# Substitutions in a nanobody modelled against a CheX-like protein

The target was a bacterial chemotaxis phosphatase CheX-like domain-containing protein.

Target sequence: MALEWEQTLKDVISEVLETMFFAMVEFGESGGRELPFEYESEIHLLNHKGRICISLRVSEEFARMITANFLGVEENQVDDDDLKDSLKELANMVGGGYHALKNDAEWRLGIPGVWRIGPEYMSMNQCVPPLDFAFFGEPAGSAVLNYVPGRVEDREIIPN

Starting nanobody, numbered sequentially like the target: EVQLVESGGGVVQPGGSLRLSCAASGSISDNQVMAWYRQAPGKQRELVALIAPDGTTNSADSVKGRFTISRVNAKDTVYLQMNSLRPEDTALYYCYMFEIRGLDIEDYWGQGTLVTVSS

Folding the sequences together gives this model.
């Protein structure tokens, strides 16, 4: 049974990928095998009680393709810095879009982060089932929305 | 209206085991994430382990292999099995349950149960 936040997050991810990265994805369960994802980007929404963390894990192949689309260059012209910057923008637009659809001024958008991950990477933020998505039938990425309680002053401060 | 009641804390020697339990005193959604946090004196409260509604679990690196979180779906009860306890595990352990509903977070904290690991 899909939760309302799941559908909202899927809609935002789909819209951002389609309109800004020219990639149409389909959400669904992976075929019982999780392919290694090589990058994770993350955006936070913060209020006085805690933070919502939206994490996006993507394969390098998918990340390179969408980065090339985003920059208007060929895939072989994309370097690691381009790829990371593109993934930060993706996280930022997803976080911004999610925040806008929920229209709650109590929350503010943090600054996205990105890092390369290995095949053994497991995130503590995975407190709900991931939302897996594919591009032309190939696994492309996974999204997780988590919540971390705690006052902003007691935690990492992310400038807006 | 929901209250969380922890039990199972106490004093134990290094290498010992304890099992913490937490029961909800009201109706709990099927979509609740259940977790244990701990706070040592003078330190920030930290996540120890969590269990998602589908049974997926995650634990802090400092307790992996030693602590196991589990839940009994029919009872809205969550457990933390703590093995191979060390003095640095000494802390007040809090039960925490929450549900993400968009930007509406419904959450509940227990009052905590003290675990002391000392020789």
């Amino acid at each position: 049974m899909a939760l309302e936040w799941e559908q909202t997050l899927k809609d935002v991810i789909s819209e951002v990928l389609e309109t800004m990265f020219f990639a149409m994805v389909e959400f669904g369960e992976s075929g019982g095998r999780e392919l290694p994802f090589e990058y994770e980007s993350e955006i936070h929404l913060l209020n006085h009680k805690g933070r919502i963390c939206i994490s996006l894990r993507v394969s390098e192949e998918f990340a390179r393709m969408i980065t090339a689309n985003f920059l208007g260059v060929e895939e072989n012209q994309v370097d690691d810095d381009d790829l990371k910057d593109s993934l930060k923008e993706l996280a930022n637009m997803v976080g911004g879009g999610y925040h806008a659809l929920k229209n709650d001024a109590e929350w503010r958008l943090g600054i996205p982060g990105v890092w390369r991950i290995g095949p053994e990477y497991m995130s503590m933020n995975q407190c709900v089932p991931p939302l897996d998505f594919a591009f032309f039938g190939e696994p492309a990425g996974s999204a997780v929305l988590n919540y971390v309680p705690g006052r902003v002053e007691d935690r990492e401060i992310i400038p807006n | 209206e929901v209250q969380l009641v922890e039990s199972g804390g106490g004093v134990v020697q290094p290498g010992g085991s304890l099992r913490l339990s937490c029961a909800a005193s009201g109706s709990i959604s099927d979509n609740q994430v259940m977790a244990w946090y701990r706070q040592a004196p003078g330190k920030q409260r930290e996540l120890v382990a969590l269990i998602a509604p589908d049974g997926t679990t995650n634990s802090a690196d400092s307790v992996k292999g030693r602590f196991t979180i589990s839940r009994v779906n029919a009872k809205d009860t969550v457990y933390l099995q703590m093995n191979s306890l060390r003095p640095e595990d000494t802390a007040l352990y809090y039960c925490y349950m929450f549900e993400i509903r968009g930007l509406d977070i419904e959450d509940y904290w227990g009052q905590g149960t003290l675990v002391t690991v000392s020789s």

All structures and binding effects here were computed, and only experiments could confirm them.

## S59W, G102D and L103I

Predicted affinity fell with S59W, G102D and L103I. In CDR3, D102 kept the glycine's backbone hydrogen bond to target Y98 and formed a salt bridge with target K102, but its negative charge lay near target E4. I103 still packed against target Y98, K102 and W107, yet lacked the leucine's backbone bond to W107. Repulsion and the lost bond may have outweighed the gains. In CDR2, W59 only grazed target M124, as serine had. The starting design remained the current lead.

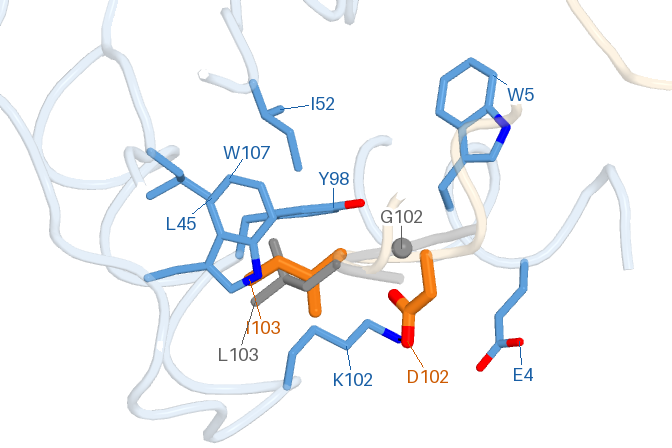
L103I and G102D near target E4, Y98, K102 and W107, with old side chains gray, new ones orange and target residues blue. Only one of the repeated predictions is pictured each time, with dashes for its possible hydrogen bonds; the discussion ignores those that don't recur across predictions.

## A52P, N58K and G102A

The mutant carrying A52P, N58K and G102A was a far poorer predicted binder and could not be placed reliably on the target. In CDR2, A52 had brushed target C127 and V128, while N58 had packed against target M124 and hydrogen-bonded to the target's Q126 backbone. Proline and alanine both allow less backbone freedom than the residues they replaced, which may have strained CDR2 and CDR3.

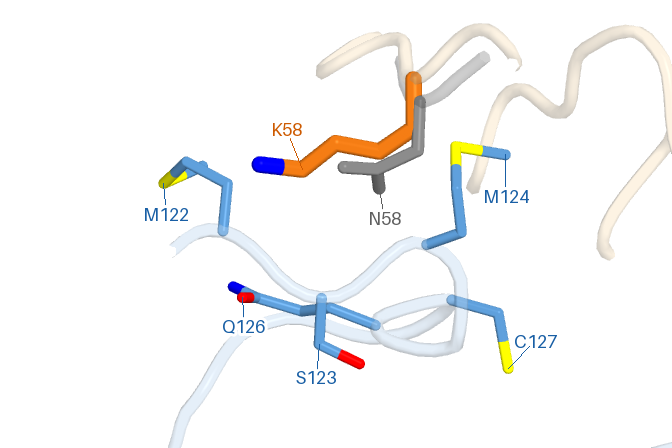
N58K beside target M124, Q126 and C127.

## G102W and L103V

Together, G102W and L103V were predicted to be strongly deleterious, and no dependable complex emerged. Tryptophan added bulk where glycine had bonded to target Y98 through its backbone. The shorter valine may also have fallen short of target Y98, K102 and W107, against which leucine had rested.

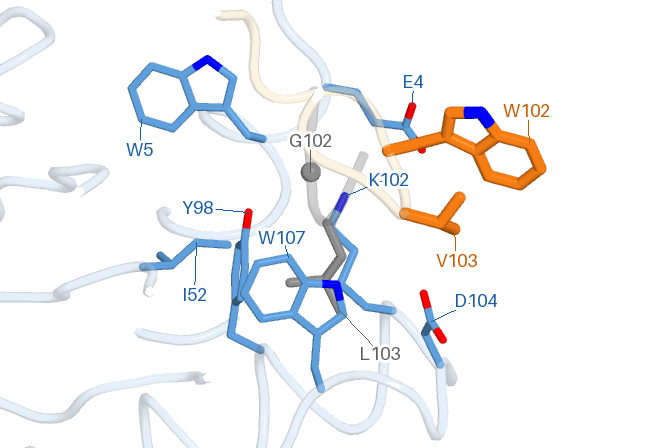
L103V and G102W among target Y98, K102 and W107.

## N31G and I105V

With N31G and I105V, the nanobody underperformed in silico and shifted on the target. Glycine in CDR1 gave up the asparagine's contact with target L3. In CDR3, V105 kept the isoleucine's partners, target I52, W107 and Y147, though with one carbon fewer it may have filled that hydrophobic space less well.

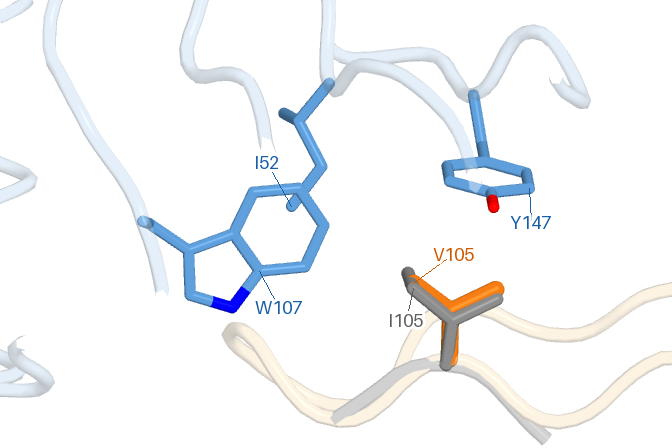
I105V with target I52, W107 and Y147.

## V33F and N58T

V33F with N58T came out behind in the prediction. The larger F33 in CDR1 lay against target V128, whereas valine had met C127. T58 retained target M124 and reached C127, but lacked the hydrogen bond to the target's Q126 backbone. The new packing apparently did not repay what was lost.

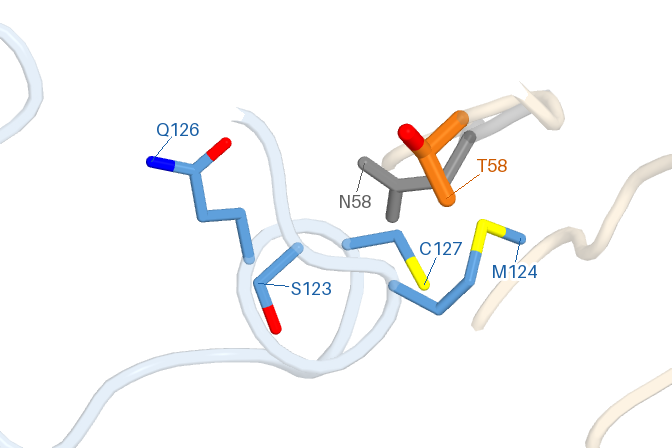
N58T next to target M124, Q126 and C127.

## L50W, F98M and L103G

Predicted affinity dropped sharply for L50W, F98M and L103G, leaving the binding mode unresolved. Tryptophan enlarged the CDR2 residue resting on target C127, methionine removed a CDR3 ring from target Y147, and glycine deleted the side chain lying against target Y98 and K102. Any of these could have been responsible.

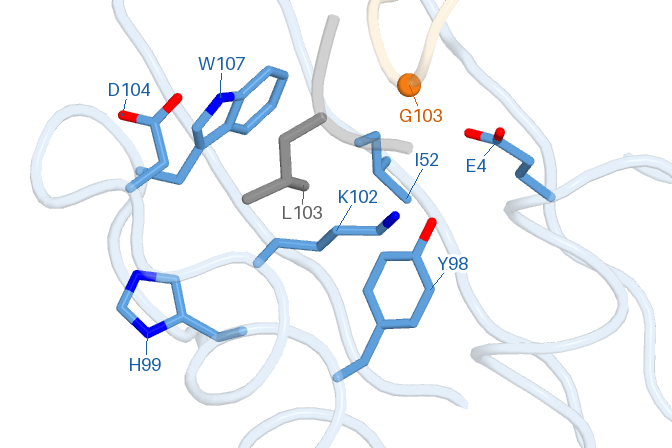
L103G near target Y98, K102 and W107, with the mutant overlaid on the earlier design's pose.

## V33T, D54G and I100F

The combination of V33T, D54G and I100F outperformed the starting design in silico and became the current lead. T33 made no lasting target contact, giving up C127, and G54 in CDR2 only skimmed target P129, where aspartate had packed. In CDR3, F100 kept target W5 and L145 but let go of N146 and Y147.

The nanobody shifted, bringing its A52, P53 and N58 against target V128, P129 and C127, respectively. Binder L103 left target D104 and W107 and now lay among E4, W5, T8, Y98 and K102. An aromatic ring beside W5 and the resettled CDR2 were both plausible contributors, but no substitution could be credited alone.

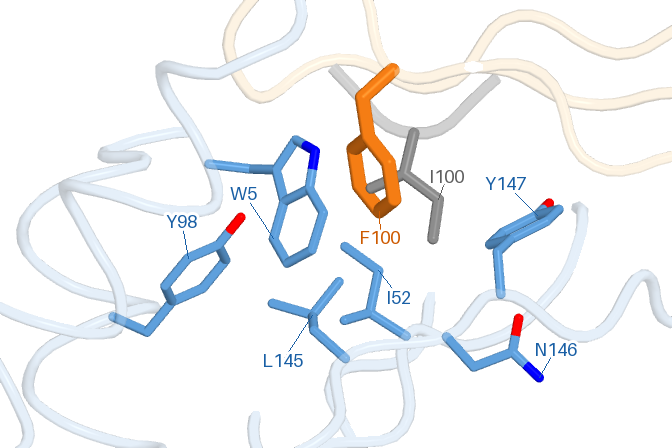
I100F beside target W5, L145 and Y147.

## Y96L and L103N

The Y96L and L103N mutant fell far behind the current lead in the prediction. L96, at the base of CDR3, still touched target P149, as tyrosine had. N103 formed new hydrogen bonds to target T8, Y98 and L101 but lost the leucine's packing on E4 and W5. The nanobody also moved, detaching its A52 and P53. Polar groups must shed water to bind, so the extra bonds may have been a poor exchange for nonpolar contact.

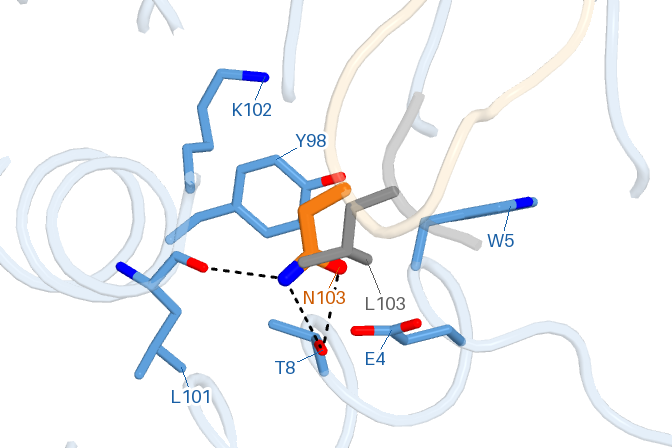
L103N among target W5, T8, Y98 and L101.

## L50P, F100L and I105R

L50P, F100L and I105R made a much poorer predicted binder, with no trustworthy placement. Arginine brought charge to a position that had packed against target I52 and Y147, and leucine removed the ring beside target W5. Proline, replacing a contact with target C127, may also have distorted the strand entering CDR2.

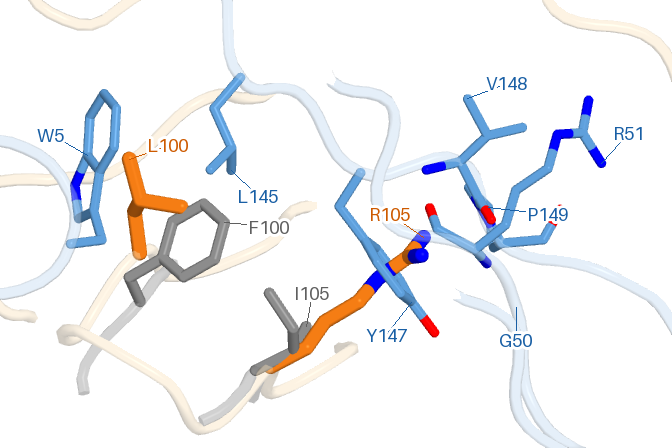
I105R and F100L near target W5, L145 and Y147, with the mutant superimposed on the earlier design's pose.

## L50Y and F100A

Pairing L50Y with F100A lowered predicted affinity greatly. Y50 extended the leucine's contact with target C127 to M124 and Q126, hydrogen-bonding to the latter's backbone. A100 still touched target W5 but no longer L145, and in the shifted complex binder A52, P53 and N58 lost packing contacts. Alanine probably covered too little of W5, although tyrosine could also have displaced CDR2.

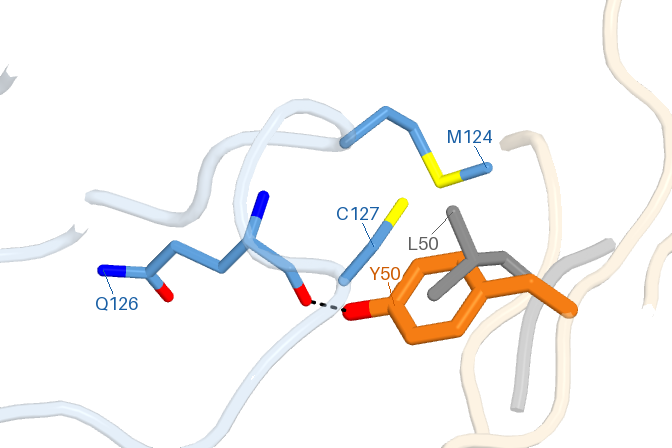
L50Y against target M124, Q126 and C127.

## N58G and F100H

Predicted affinity rose with N58G and F100H, and this mutant became the current lead. N58 had been packing on target M124 and C127 and hydrogen-bonding to the target's S123 backbone, whereas glycine merely brushed C127. H100 kept a ring against target W5 while releasing L145.

These local losses did not explain the outcome, but the accompanying shift might. Although some CDR2 contacts were lost, framework Y37 gained target V152, and framework R45 formed a backbone-to-backbone hydrogen bond with target E153. That attachment may have outweighed the approach of binder E46 to the similarly charged E153.

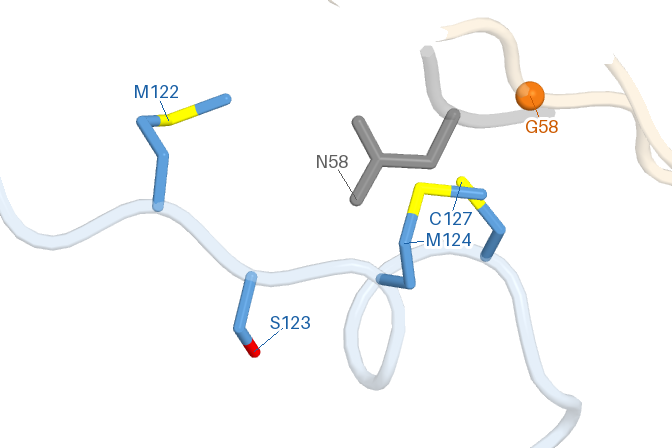
N58G near target S123, M124 and C127.

## T56V and L103A

The T56V and L103A pair was predicted to be severely deleterious and yielded no credible complex. Valine preserved the approximate shape of CDR2's T56, which had rested on target C127. Alanine removed most of a leucine nestled among target E4, W5, T8, Y98, L101 and K102, making it the likelier cause.

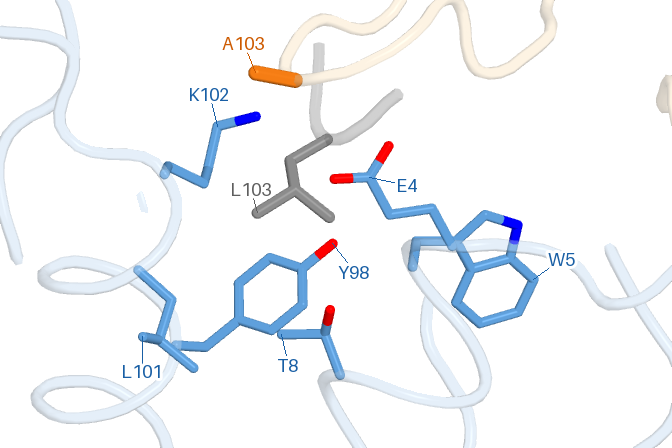
L103A among target W5, T8, Y98 and K102.

## A52L, F98M and L103D

With A52L, F98M and L103D, the mutant underperformed badly in silico, and its orientation was uncertain. Leucine added bulk where alanine had met target P129, and methionine again removed the ring against target Y147. Aspartate would have placed a charge in the leucine's packing site, close to the acidic target E4.

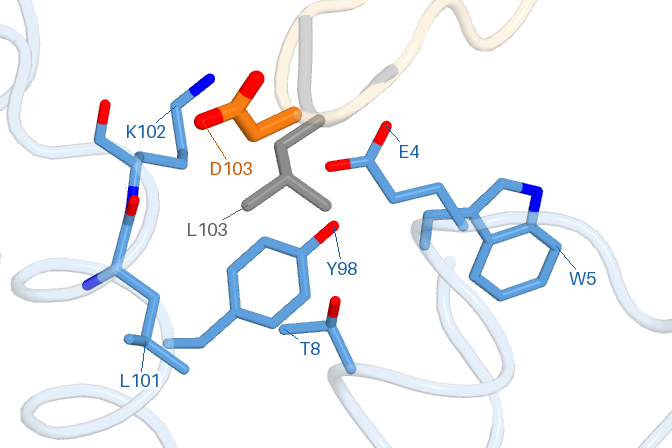
L103D near target E4, W5 and K102, with the mutant overlaid on the earlier design's pose.

## A52S, Y96R and D104T

A52S, Y96R and D104T came out far behind in the prediction, in a different binding mode. S52 met target Y121, whereas alanine had met P129, and R96 traded the tyrosine's packing on target P149 for a salt bridge with target E120. T104 in CDR3 had no steady partner, losing both the aspartate's salt bridge with target K102 and its unfavorable proximity to target D104. The new pairings evidently did not compensate for the old interface.

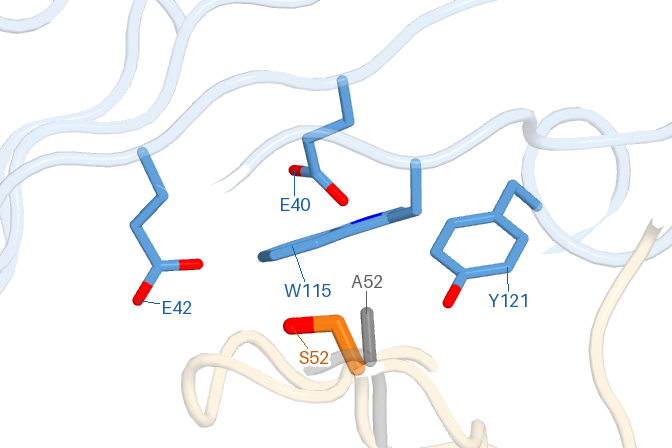
A52S near target W115 and Y121, with the previous binder superimposed on the new pose.

## Y96M and H100N

Predicted affinity fell steeply with Y96M and H100N, and the mutant found no convincing position on the target. Both substitutions removed rings, one from against target P149 and the other from against target W5. Flexible methionine and small, polar asparagine may have been poor replacements for those flat surfaces.

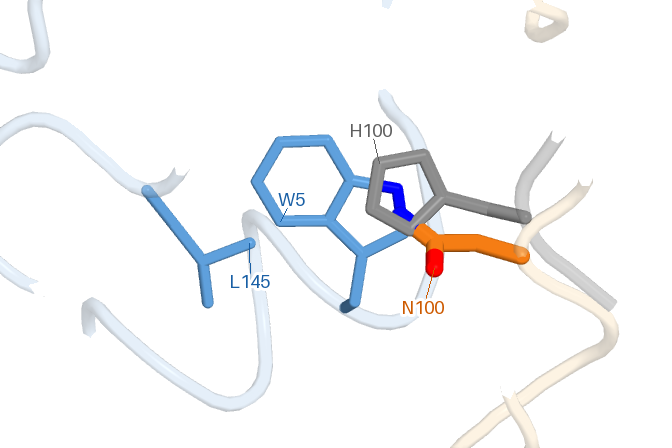
H100N beside target W5 and L145.

## G58Q, G102P and L103Y

The mutant with G58Q, G102P and L103Y was a far poorer predicted binder, and its complex was ill defined. Glutamine restored a side chain near target C127. Proline constrained CDR3 where glycine had skimmed target E4 and W5, and tyrosine may have been too large for the leucine's site.

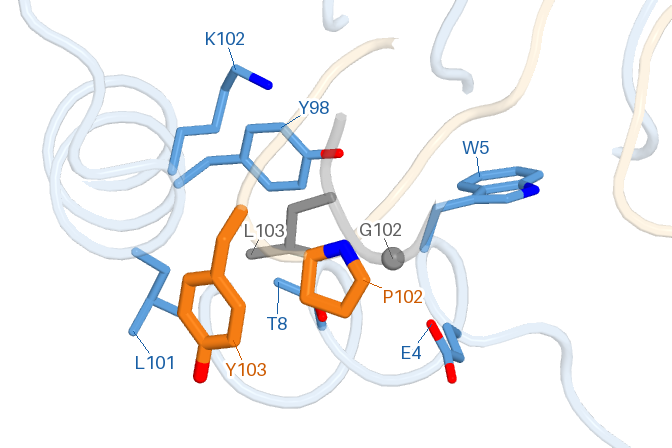
L103Y and G102P near target E4, W5, Y98 and K102.

## The resulting design

The best design came from the N58G and F100H mutant and differed from the start by V33T, D54G, N58G and I100H. It was a far better predicted binder than the start, with a confidently modelled interface.

Final sequence: EVQLVESGGGVVQPGGSLRLSCAASGSISDNQTMAWYRQAPGKQRELVALIAPGGTTGSADSVKGRFTISRVNAKDTVYLQMNSLRPEDTALYYCYMFEHRGLDIEDYWGQGTLVTVSS

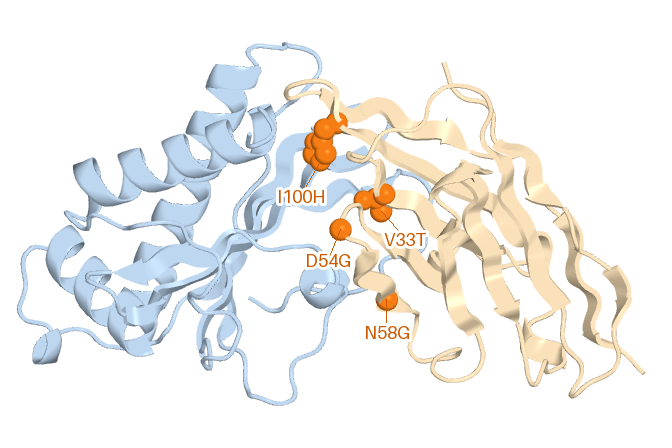
The whole final complex, with the target pale blue, the binder pale orange and side chains that differ from the start as orange spheres.

## What the predictions favored

The predictions favored an interface centered on CDR3. Binder L103 sat among the target's helical residues, including W5, Y98 and K102, and every mutant replacing it lost ground. A medium-sized nonpolar side chain or ring at binder position 100 covered target W5, with histidine in the best design. Binder F98 and I105 packed on target Y147, Y96 and W109 on target P149, and D104 paired with target K102.

Around this core, the favored design had glycine at binder positions 54, 58 and 102, modest side chains at 50 and 52, and framework contacts with target V152 and E153. The predictions argued against removing rings at 96 and 98, shrinking position 100, putting charge at 103 or 105, and introducing proline at 50, 52 or 102. New hydrogen bonds and salt bridges did not rescue mutants that gave up packing. Because substitutions always came in groups, each of these preferences remained an inference.